# A nanobody against a Saccharibacteria S26 peptidase domain

The target was a peptidase S26 domain-containing protein from unclassified Candidatus Saccharibacteria. The site comprised its N-terminal strand, the loop that follows, and neighbouring strands.

Target sequence: MKIYRVTGESMEPTYSPGAILLGSGWVSSRPGRVAVLDSRACTRRTQSATGRNHIKRIRRIDQHGVWVEGDNAESSIDSRHVGYIGLEHIEAVIVKKIA

Starting nanobody: QVQLQESGGGLVMTGGSLRLSCAVSGRTSSIIDIAWFRQAPGKEREFVSGMTWSTDSTYSADSVKDRFTISRDKTKNTVYLQMNSLKPEDTAVYYCAADTNRDDVTEINAGSYNYWGQGTQVTVSS

Structure prediction before any mutation:
């Protein structure tokens, strides 16, 4: 289990900046679950990525990979912009909010 | 830039209490989260207690959550760690740390914090 702090607005209103979440690398990826993604998954600056993580909802998984979206479409750069991402980019699945 | 200065460390008996202070200055509006970490000799720095800057929501490591309380005085730009029921295993250098990175989500560990104070020694004796 890892502890995560939400700092962005991409998952509002589900998670606001300041939320404290528990994530697991051993919980399976499924539609409806919220995932923590590595820095390469949804960034337009792939050659200059800083190693920072993203948080998005899994919308579907199929032969093309994982389609992820932030719950706050206006503040989220996600599969709507970059397409499907590989499963290897999923670092953890959020299991609960603890604060 | 953010500057952090810890104070309030010292020698205290088992079962005693101590309050640490972290004076925060500089571009304090850039702070996302502030936390206390500690490092015992030969160990890695470990998370103790943290606070979300915008909401004052707090969270603590399980090992201290019943004994340690993080708080903030906004008028003084000071963050506190109230440590009660101290044990010898609480002996460490305590650090105040700030995260100013505007990412989407951050794992809470020492590597996530980009500004650090110099540390204050806490020694709990039997």
């Amino acid at each position: 289990m890892k502890i995560y702090r939400v700092t962005g607005e991409s998952m509002e209103p589900t998670y606001s900046p300041g939320a404290i979440l528990l994530g697991s690398g051993w919980v399976s990826s499924r539609p409806g679950r919220v995932a923590v993604l590595d820095s390469r998954a949804c960034t337009r600056r792939t050659q200059s990525a800083t190693g920072r993580n993203h948080i998005k909802r899994i919308r579907r998984i199929d032969q093309h990979g994982v389609w992820v979206e932030g719950d706050n479409a206006e503040s989220s750069i996600d599969s709507r912009h970059v397409g499907y991402i590989g499963l290897e980019h999923i670092e953890a699945v959020i299991v609960k909010k603890i604060a | 830039q953010v500057q952090l200065q810890e104070s309030g460390g010292g020698l205290v008996m088992t079962g005693g209490s101590l309050r640490l202070s972290c004076a925060v200055s500089g571009r304090t509006s850039s702070i996302i989260d502030i936390a206390w970490f500690r490092q015992a000799p030969g160990k890695e720095r470990e998370f103790v207690s943290g606070m979300t800057w915008s909401t004052d929501s707090t969270y603590s490591a399980d090992s201290v959550k019943d004994r340690f309380t993080i708080s903030r005085d906004k008028t003084k730009n000071t963050v506190y760690l109230q440590m009660n029921s101290l044990k010898p295993e609480d002996t460490a250098v305590y650090y105040c740390a700030a995260d100013t990175n505007r990412d989407d989500v951050t794992e809470i560990n020492a590597g996530s914090y980009n500004y650090w104070g110099q540390g204050t020694q806490v020694t709990v004796s039997s």

Numbering is sequential along each chain and follows no antibody scheme. All structures were modelled, so every statement about binding is a prediction, not a measurement. At the start, the nanobody's CDR3 ran alongside target residues I3 to G8, pairing backbone to backbone. Each variant was made from the running best and compared with it.

## CDR3 along the target's N-terminal strand

The first variant combined I32D in CDR1 with D103G in CDR3. I32 had rested against target T7, while D103 hydrogen-bonded to target T7 and G8 and leaned on R52. The predicted effect was positive, and this became the running best. D32 only grazed target R5, and G103 kept the backbone bonds. Binder D99, T106 and S112 gained polar contacts with target R52, perhaps because glycine made room, though neither mutation could yet be credited alone.

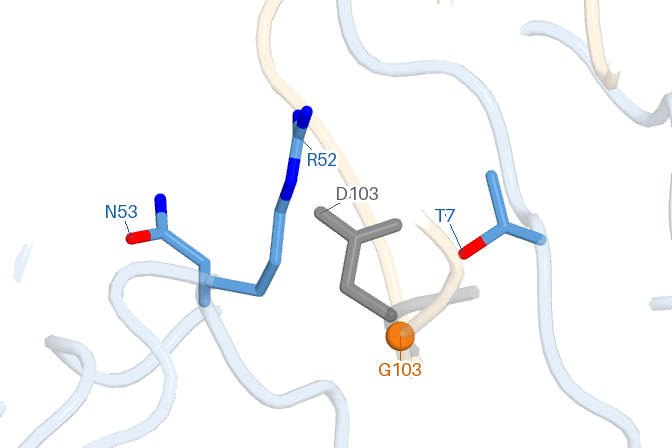
D103G beside target T7, R52 and N53, with the old side chain in gray, the new residue in orange and the target in blue. Throughout, dashed lines are the polar contacts of just the one model drawn; the discussion ignores those that don't recur across predictions.

Next came T55D in CDR2 and V105I in CDR3. T55 had brushed target P17, and V105 sat among target Y4, V6, N53, H54 and I55. The pair was expected to reduce affinity and was dropped. D55 found no lasting partner; I105 reached target V36 but lost the backbone bond to N53. The larger side chain may have displaced the loop.

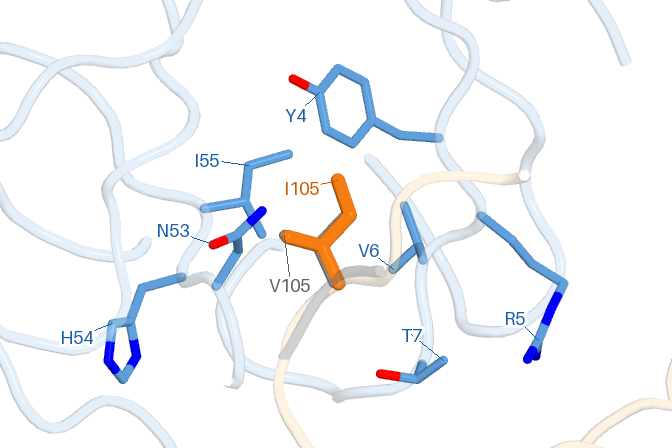
V105I among target Y4, V6, N53, H54 and I55.

N101R and I108G changed a CDR3 asparagine lying against target R52 and an isoleucine that touched target I3 and R5 and paired with the I3 backbone. The predicted effect was strongly negative. The complex could not be modelled reliably, leaving no contacts to interpret, although glycine would remove hydrophobic surface and could loosen the strand pairing.

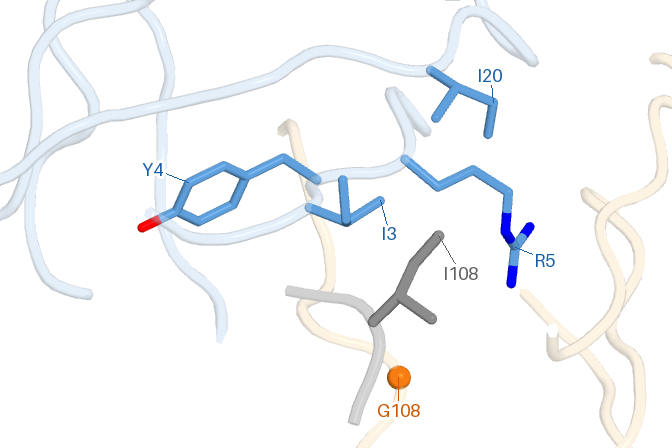
I108G beside target I3, Y4, R5 and I20.

## CDR2 and the target's arginines

T52D and R102D replaced a CDR2 threonine resting on target G18 and a CDR3 arginine at the fringe of target R52. Together they were expected to reduce affinity greatly. D52 formed a salt bridge with target R5, but binder T106 and S112 lost their bonds to target R52, and binder E107 its bridge to target K2. The added negative charge may have disturbed the existing polar network.

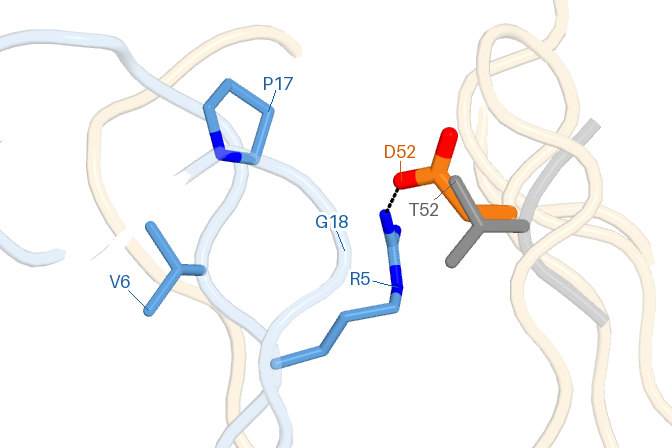
T52D near target R5, P17 and G18.

T52V was then paired with N101R, changing the residues that met target G18 and R52, respectively. This variant was expected to enhance affinity, and both mutations were carried forward. V52 contacted target I20 as well as G18, suggesting a better hydrophobic fit. R101 lay against target R52 despite their like charges, and its separate contribution remained unknown.

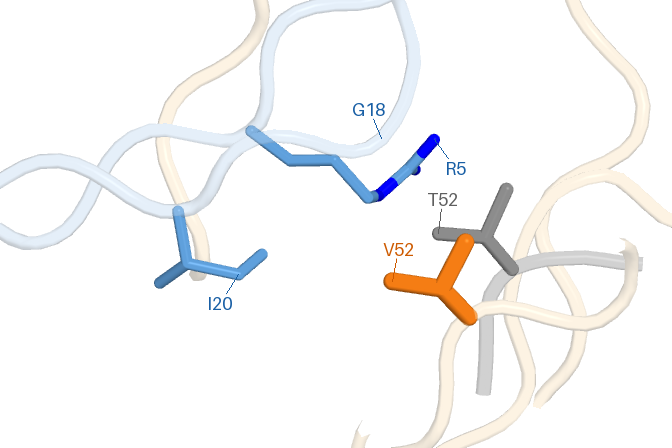
T52V with target R5, G18 and I20.

## The centre of CDR3

R101L and T106I altered side chains that both met target R52; T106 also touched target R5 and paired with its backbone. Here the predicted effect was negative. Both replacements kept those contacts, but the links from binder E107 to target K2 and binder S112 to target R52 disappeared. Hydrophobic side chains may suit these charged surroundings less well.

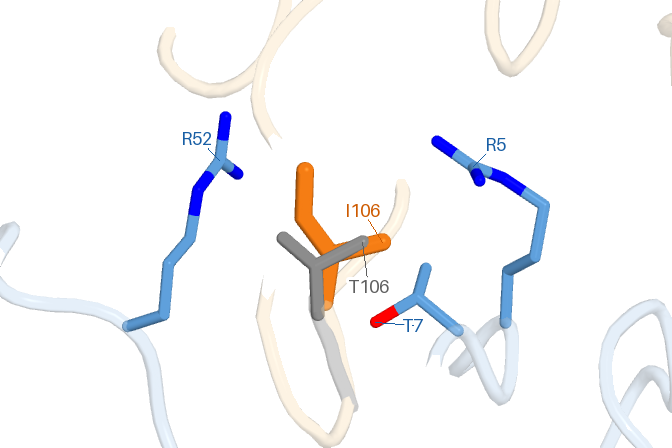
T106I beside target R5, T7 and R52.

G103H came with V105S. G103 had bonded through its backbone to target T7 and G8, while V105 nestled against target Y4, V6 and N53 to I55. A large reduction in affinity was expected, and no dependable binding arrangement emerged. Crowding at 103 or lost hydrophobic contact at 105 could each have contributed.

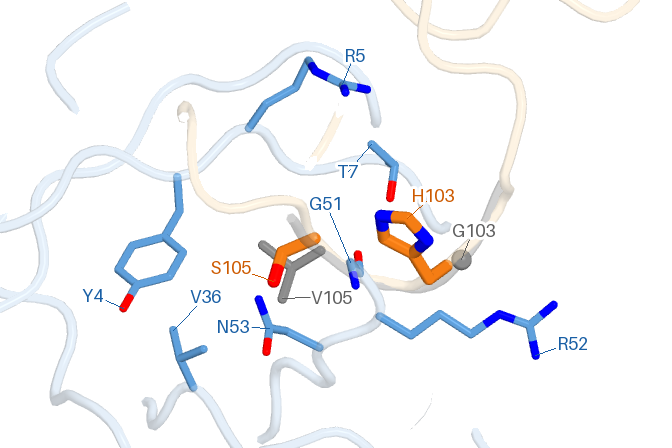
V105S and G103H with target Y4, T7, V36, R52 and N53.

G103D alone restored the starting residue opposite target T7 and G8. Its predicted effect was strongly negative. D103 retained the backbone bonds and pressed against target R52, while binder V105 lost contact with target V6, and binder T106 its side-chain contacts with target R5 and R52. This isolated the value of glycine, and suggested that a side chain here unsettled its neighbours.

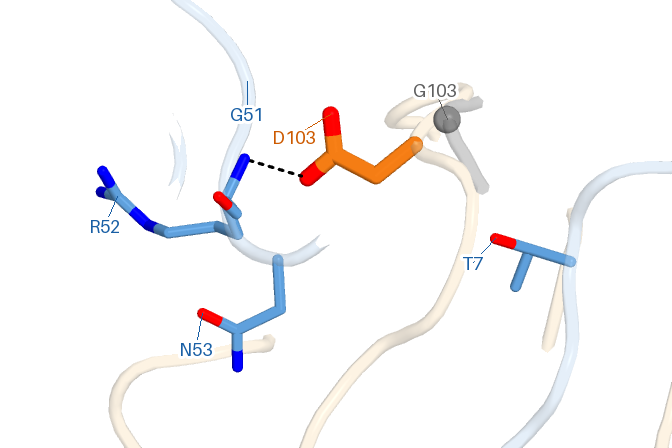
G103D near target T7, G51, R52 and N53.

T106M and I108H changed the residues whose backbones paired with target R5 and I3. The combination was expected to reduce affinity sharply. The nanobody could not be placed with confidence, so the cause was uncertain, but both mutations removed β-branched side chains, which generally favor an extended strand.

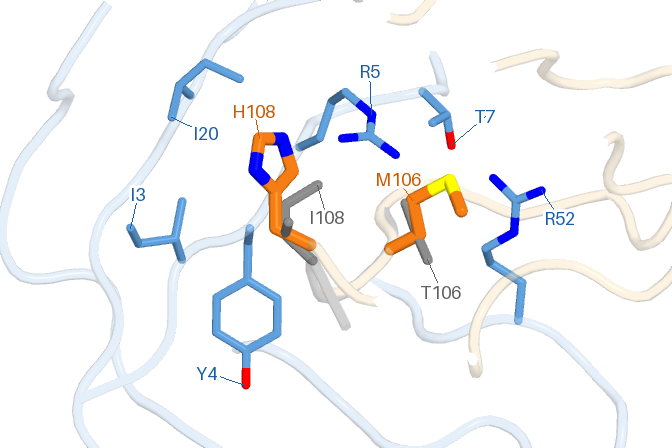
T106M and I108H alongside target I3, Y4, R5 and R52.

In the variant carrying D104S and S112E, the original aspartate had bridged to target K56, touched H54 and hydrogen-bonded to T7, G8, S10 and I55. The backbone of binder S112 had bonded to target R52. The predicted effect was large and negative. S104 lost target S10, H54 and K56, while E112 gained a salt bridge to target R52. That gain probably could not replace the aspartate's network.

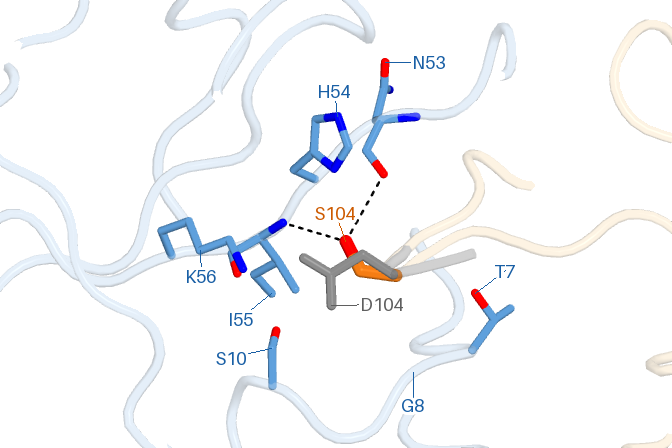
D104S among target T7, G8, S10, H54, I55 and K56.

## The CDR2 rim and the surroundings of target R52

S57T changed a CDR2 serine with no persistent target contact. The predicted effect was positive, and the variant became the running best. T57 reached the target's C-terminal A99, although binder T106 lost its side-chain contact with target R5. The extra methyl group probably extended the interface at its rim.

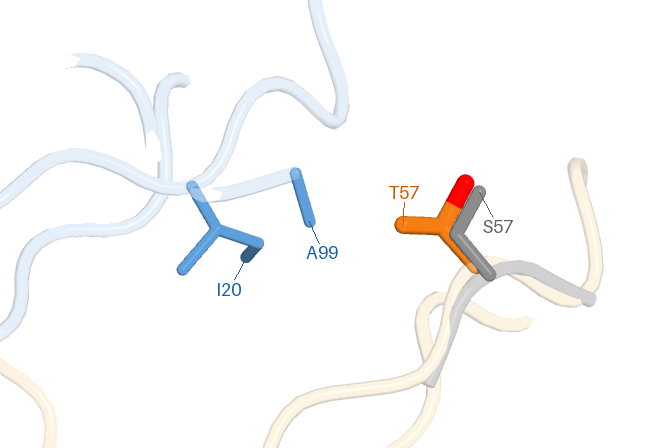
S57T near target I20 and A99.

G103A added a methyl group to the residue bonded to target T7 and G8. It was expected to reduce affinity substantially. A103 kept those bonds and touched target R52, so the contacts did not explain the loss. Tight space, or a backbone shape easier for glycine, would fit both this result and the aspartate one.

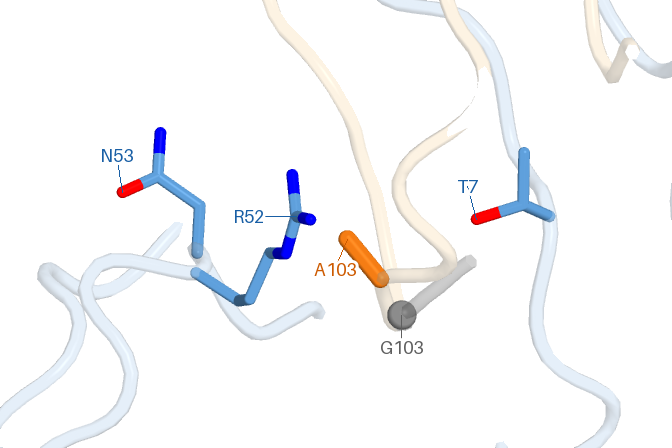
G103A beside target T7, R52 and N53.

T57S and D99L replaced the threonine touching target A99 and the CDR3 aspartate bridging target R5 and R52. A strongly negative effect was predicted. Neither new residue held a target contact, and binder F47 and Y59 came away from target I3. Losing the salt bridges probably mattered, but the variant also undid the favorable S57T.

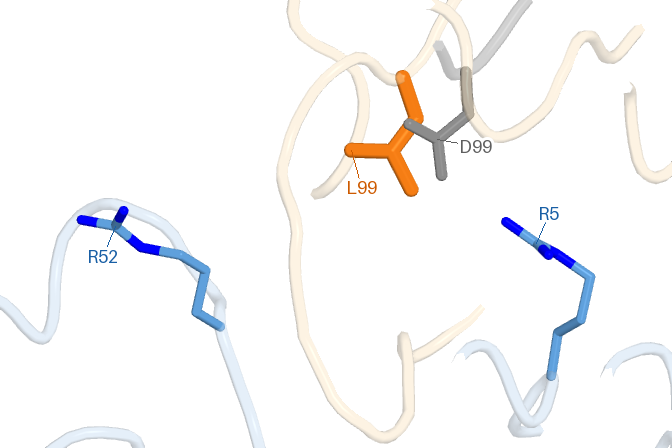
D99L with target R5 and R52.

D99L was also combined with S112L, so that both the partner of target R5 and R52 and the serine bonded to R52 became leucines. This was expected to reduce affinity greatly, and the model yielded no trustworthy complex. With binder T57 retained, the result was consistent with the arginines needing a countercharge, though S112L could have contributed.

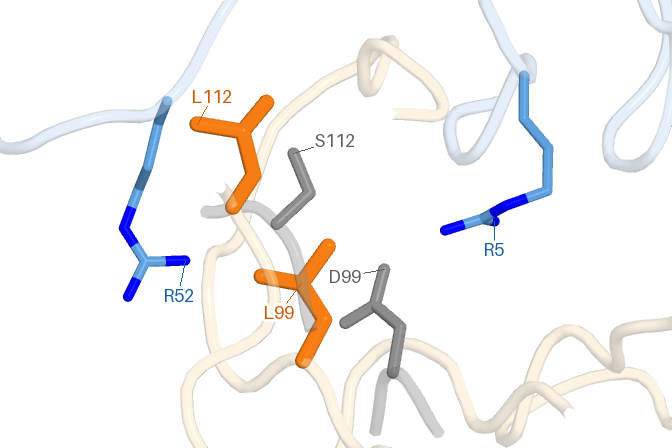
D99L and S112L near target R5 and R52.

G103D was tried again, now with binder T57 present and the glycine still bonded to target T7 and G8. The predicted effect was negative. D103 touched target R52 and lost the G8 bond, while binder D99, R101 and T106 each lost an interaction with that arginine. The aspartate seemed to disrupt the arrangement around it.

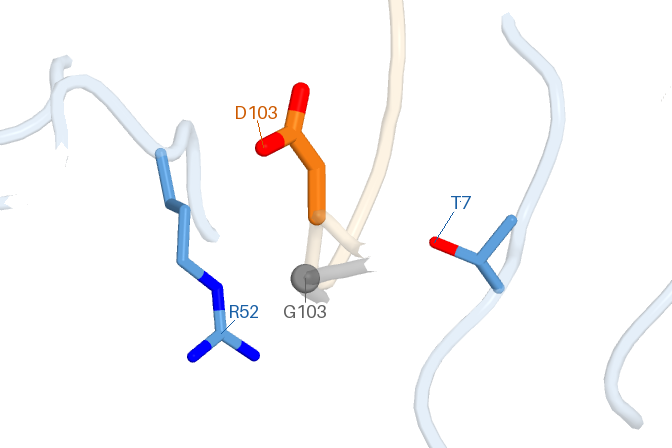
G103D beside target T7 and R52.

## From target K56 to the N-terminus

D104N and S112G changed the aspartate paired with target K56 and S10, and the serine bonded to target R52. A steep reduction in affinity was expected. N104 kept much of the hydrogen bonding but lost the salt bridge, G112 let go of the target, and binder F47 and Y59 lost target I3. As with D104S, the missing charge was a likely cause, although neither mutation was tested alone.

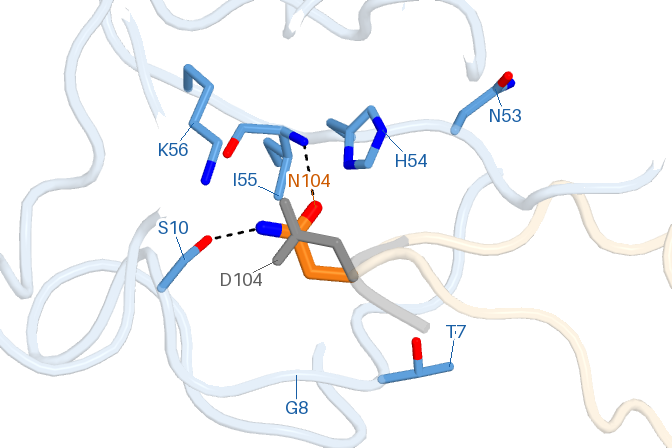
D104N among target T7, G8, S10, H54, I55 and K56.

E107I replaced a glutamate that lay against target K2 and Y4, formed a salt bridge with K2 and sat near the like-charged target E91. The predicted effect was about neutral, so the running best stayed. I107 still touched target K2 and Y4, and binder I108 gained contact with Y4. Losing an attraction and a repulsion together may have roughly cancelled out.

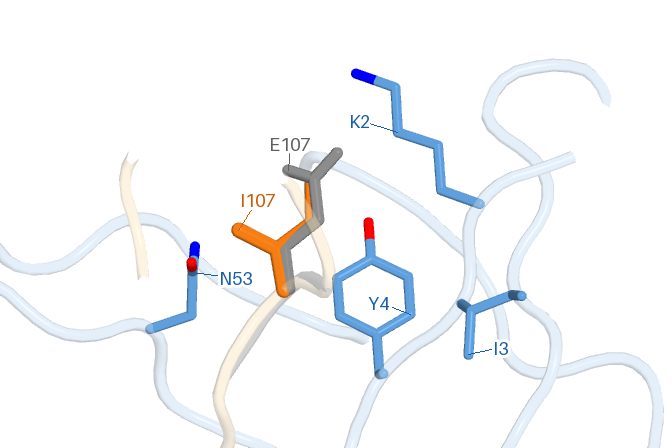
E107I beside target K2, I3, Y4 and N53.

Y59R and Y113H changed a CDR2 tyrosine covering target I3 and I20 and a CDR3 tyrosine skimming target R5. Their predicted effect was strongly negative, with no reliable geometry to inspect. Putting a positive charge on that hydrophobic patch, near target R5, was a plausible cause, but Y113H could not be excluded.

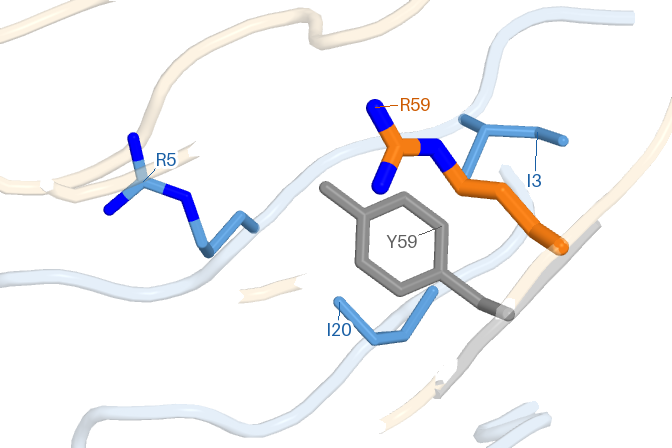
Y59R near target I3, R5 and I20.

## The whole interface

The overall best design was the variant that introduced S57T. It carried I32D, T52V, S57T, N101R and D103G, which together were expected to enhance affinity greatly over the start, and its interface was modelled with confidence.

Final nanobody: QVQLQESGGGLVMTGGSLRLSCAVSGRTSSIDDIAWFRQAPGKEREFVSGMVWSTDTTYSADSVKDRFTISRDKTKNTVYLQMNSLKPEDTAVYYCAADTRRGDVTEINAGSYNYWGQGTQVTVSS

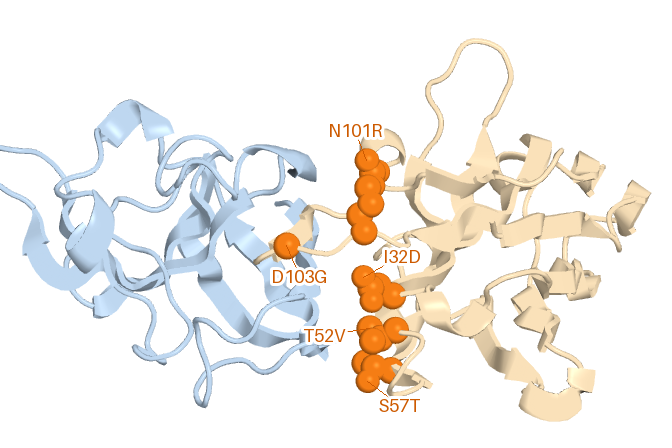
The final complex, with the target in pale blue, the nanobody in pale orange and side chains that differ from the start as orange spheres.

The predictions favored a CDR3 that paired its backbone with the target's N-terminal strand and following loop. The clearest preference was for glycine at binder position 103, where even alanine was costly. Evidence from paired mutations, and therefore less certain, favored aspartate at 104 for target K56 and S10, aspartate at 99 for target R5 and R52, valine at 105, and β-branched threonine and isoleucine at 106 and 108. Position 107 accepted either glutamate or isoleucine.

In CDR2, the predictions favored threonine at 57 against target A99 and, less certainly, valine at 52 and tyrosine at 59 over the patch formed by target I3, G18 and I20. They argued against adding a side chain at 103, neutralizing either CDR3 aspartate, resizing 105, or putting charge on that patch. New salt bridges to the target's arginines did not rescue variants that lost existing contacts.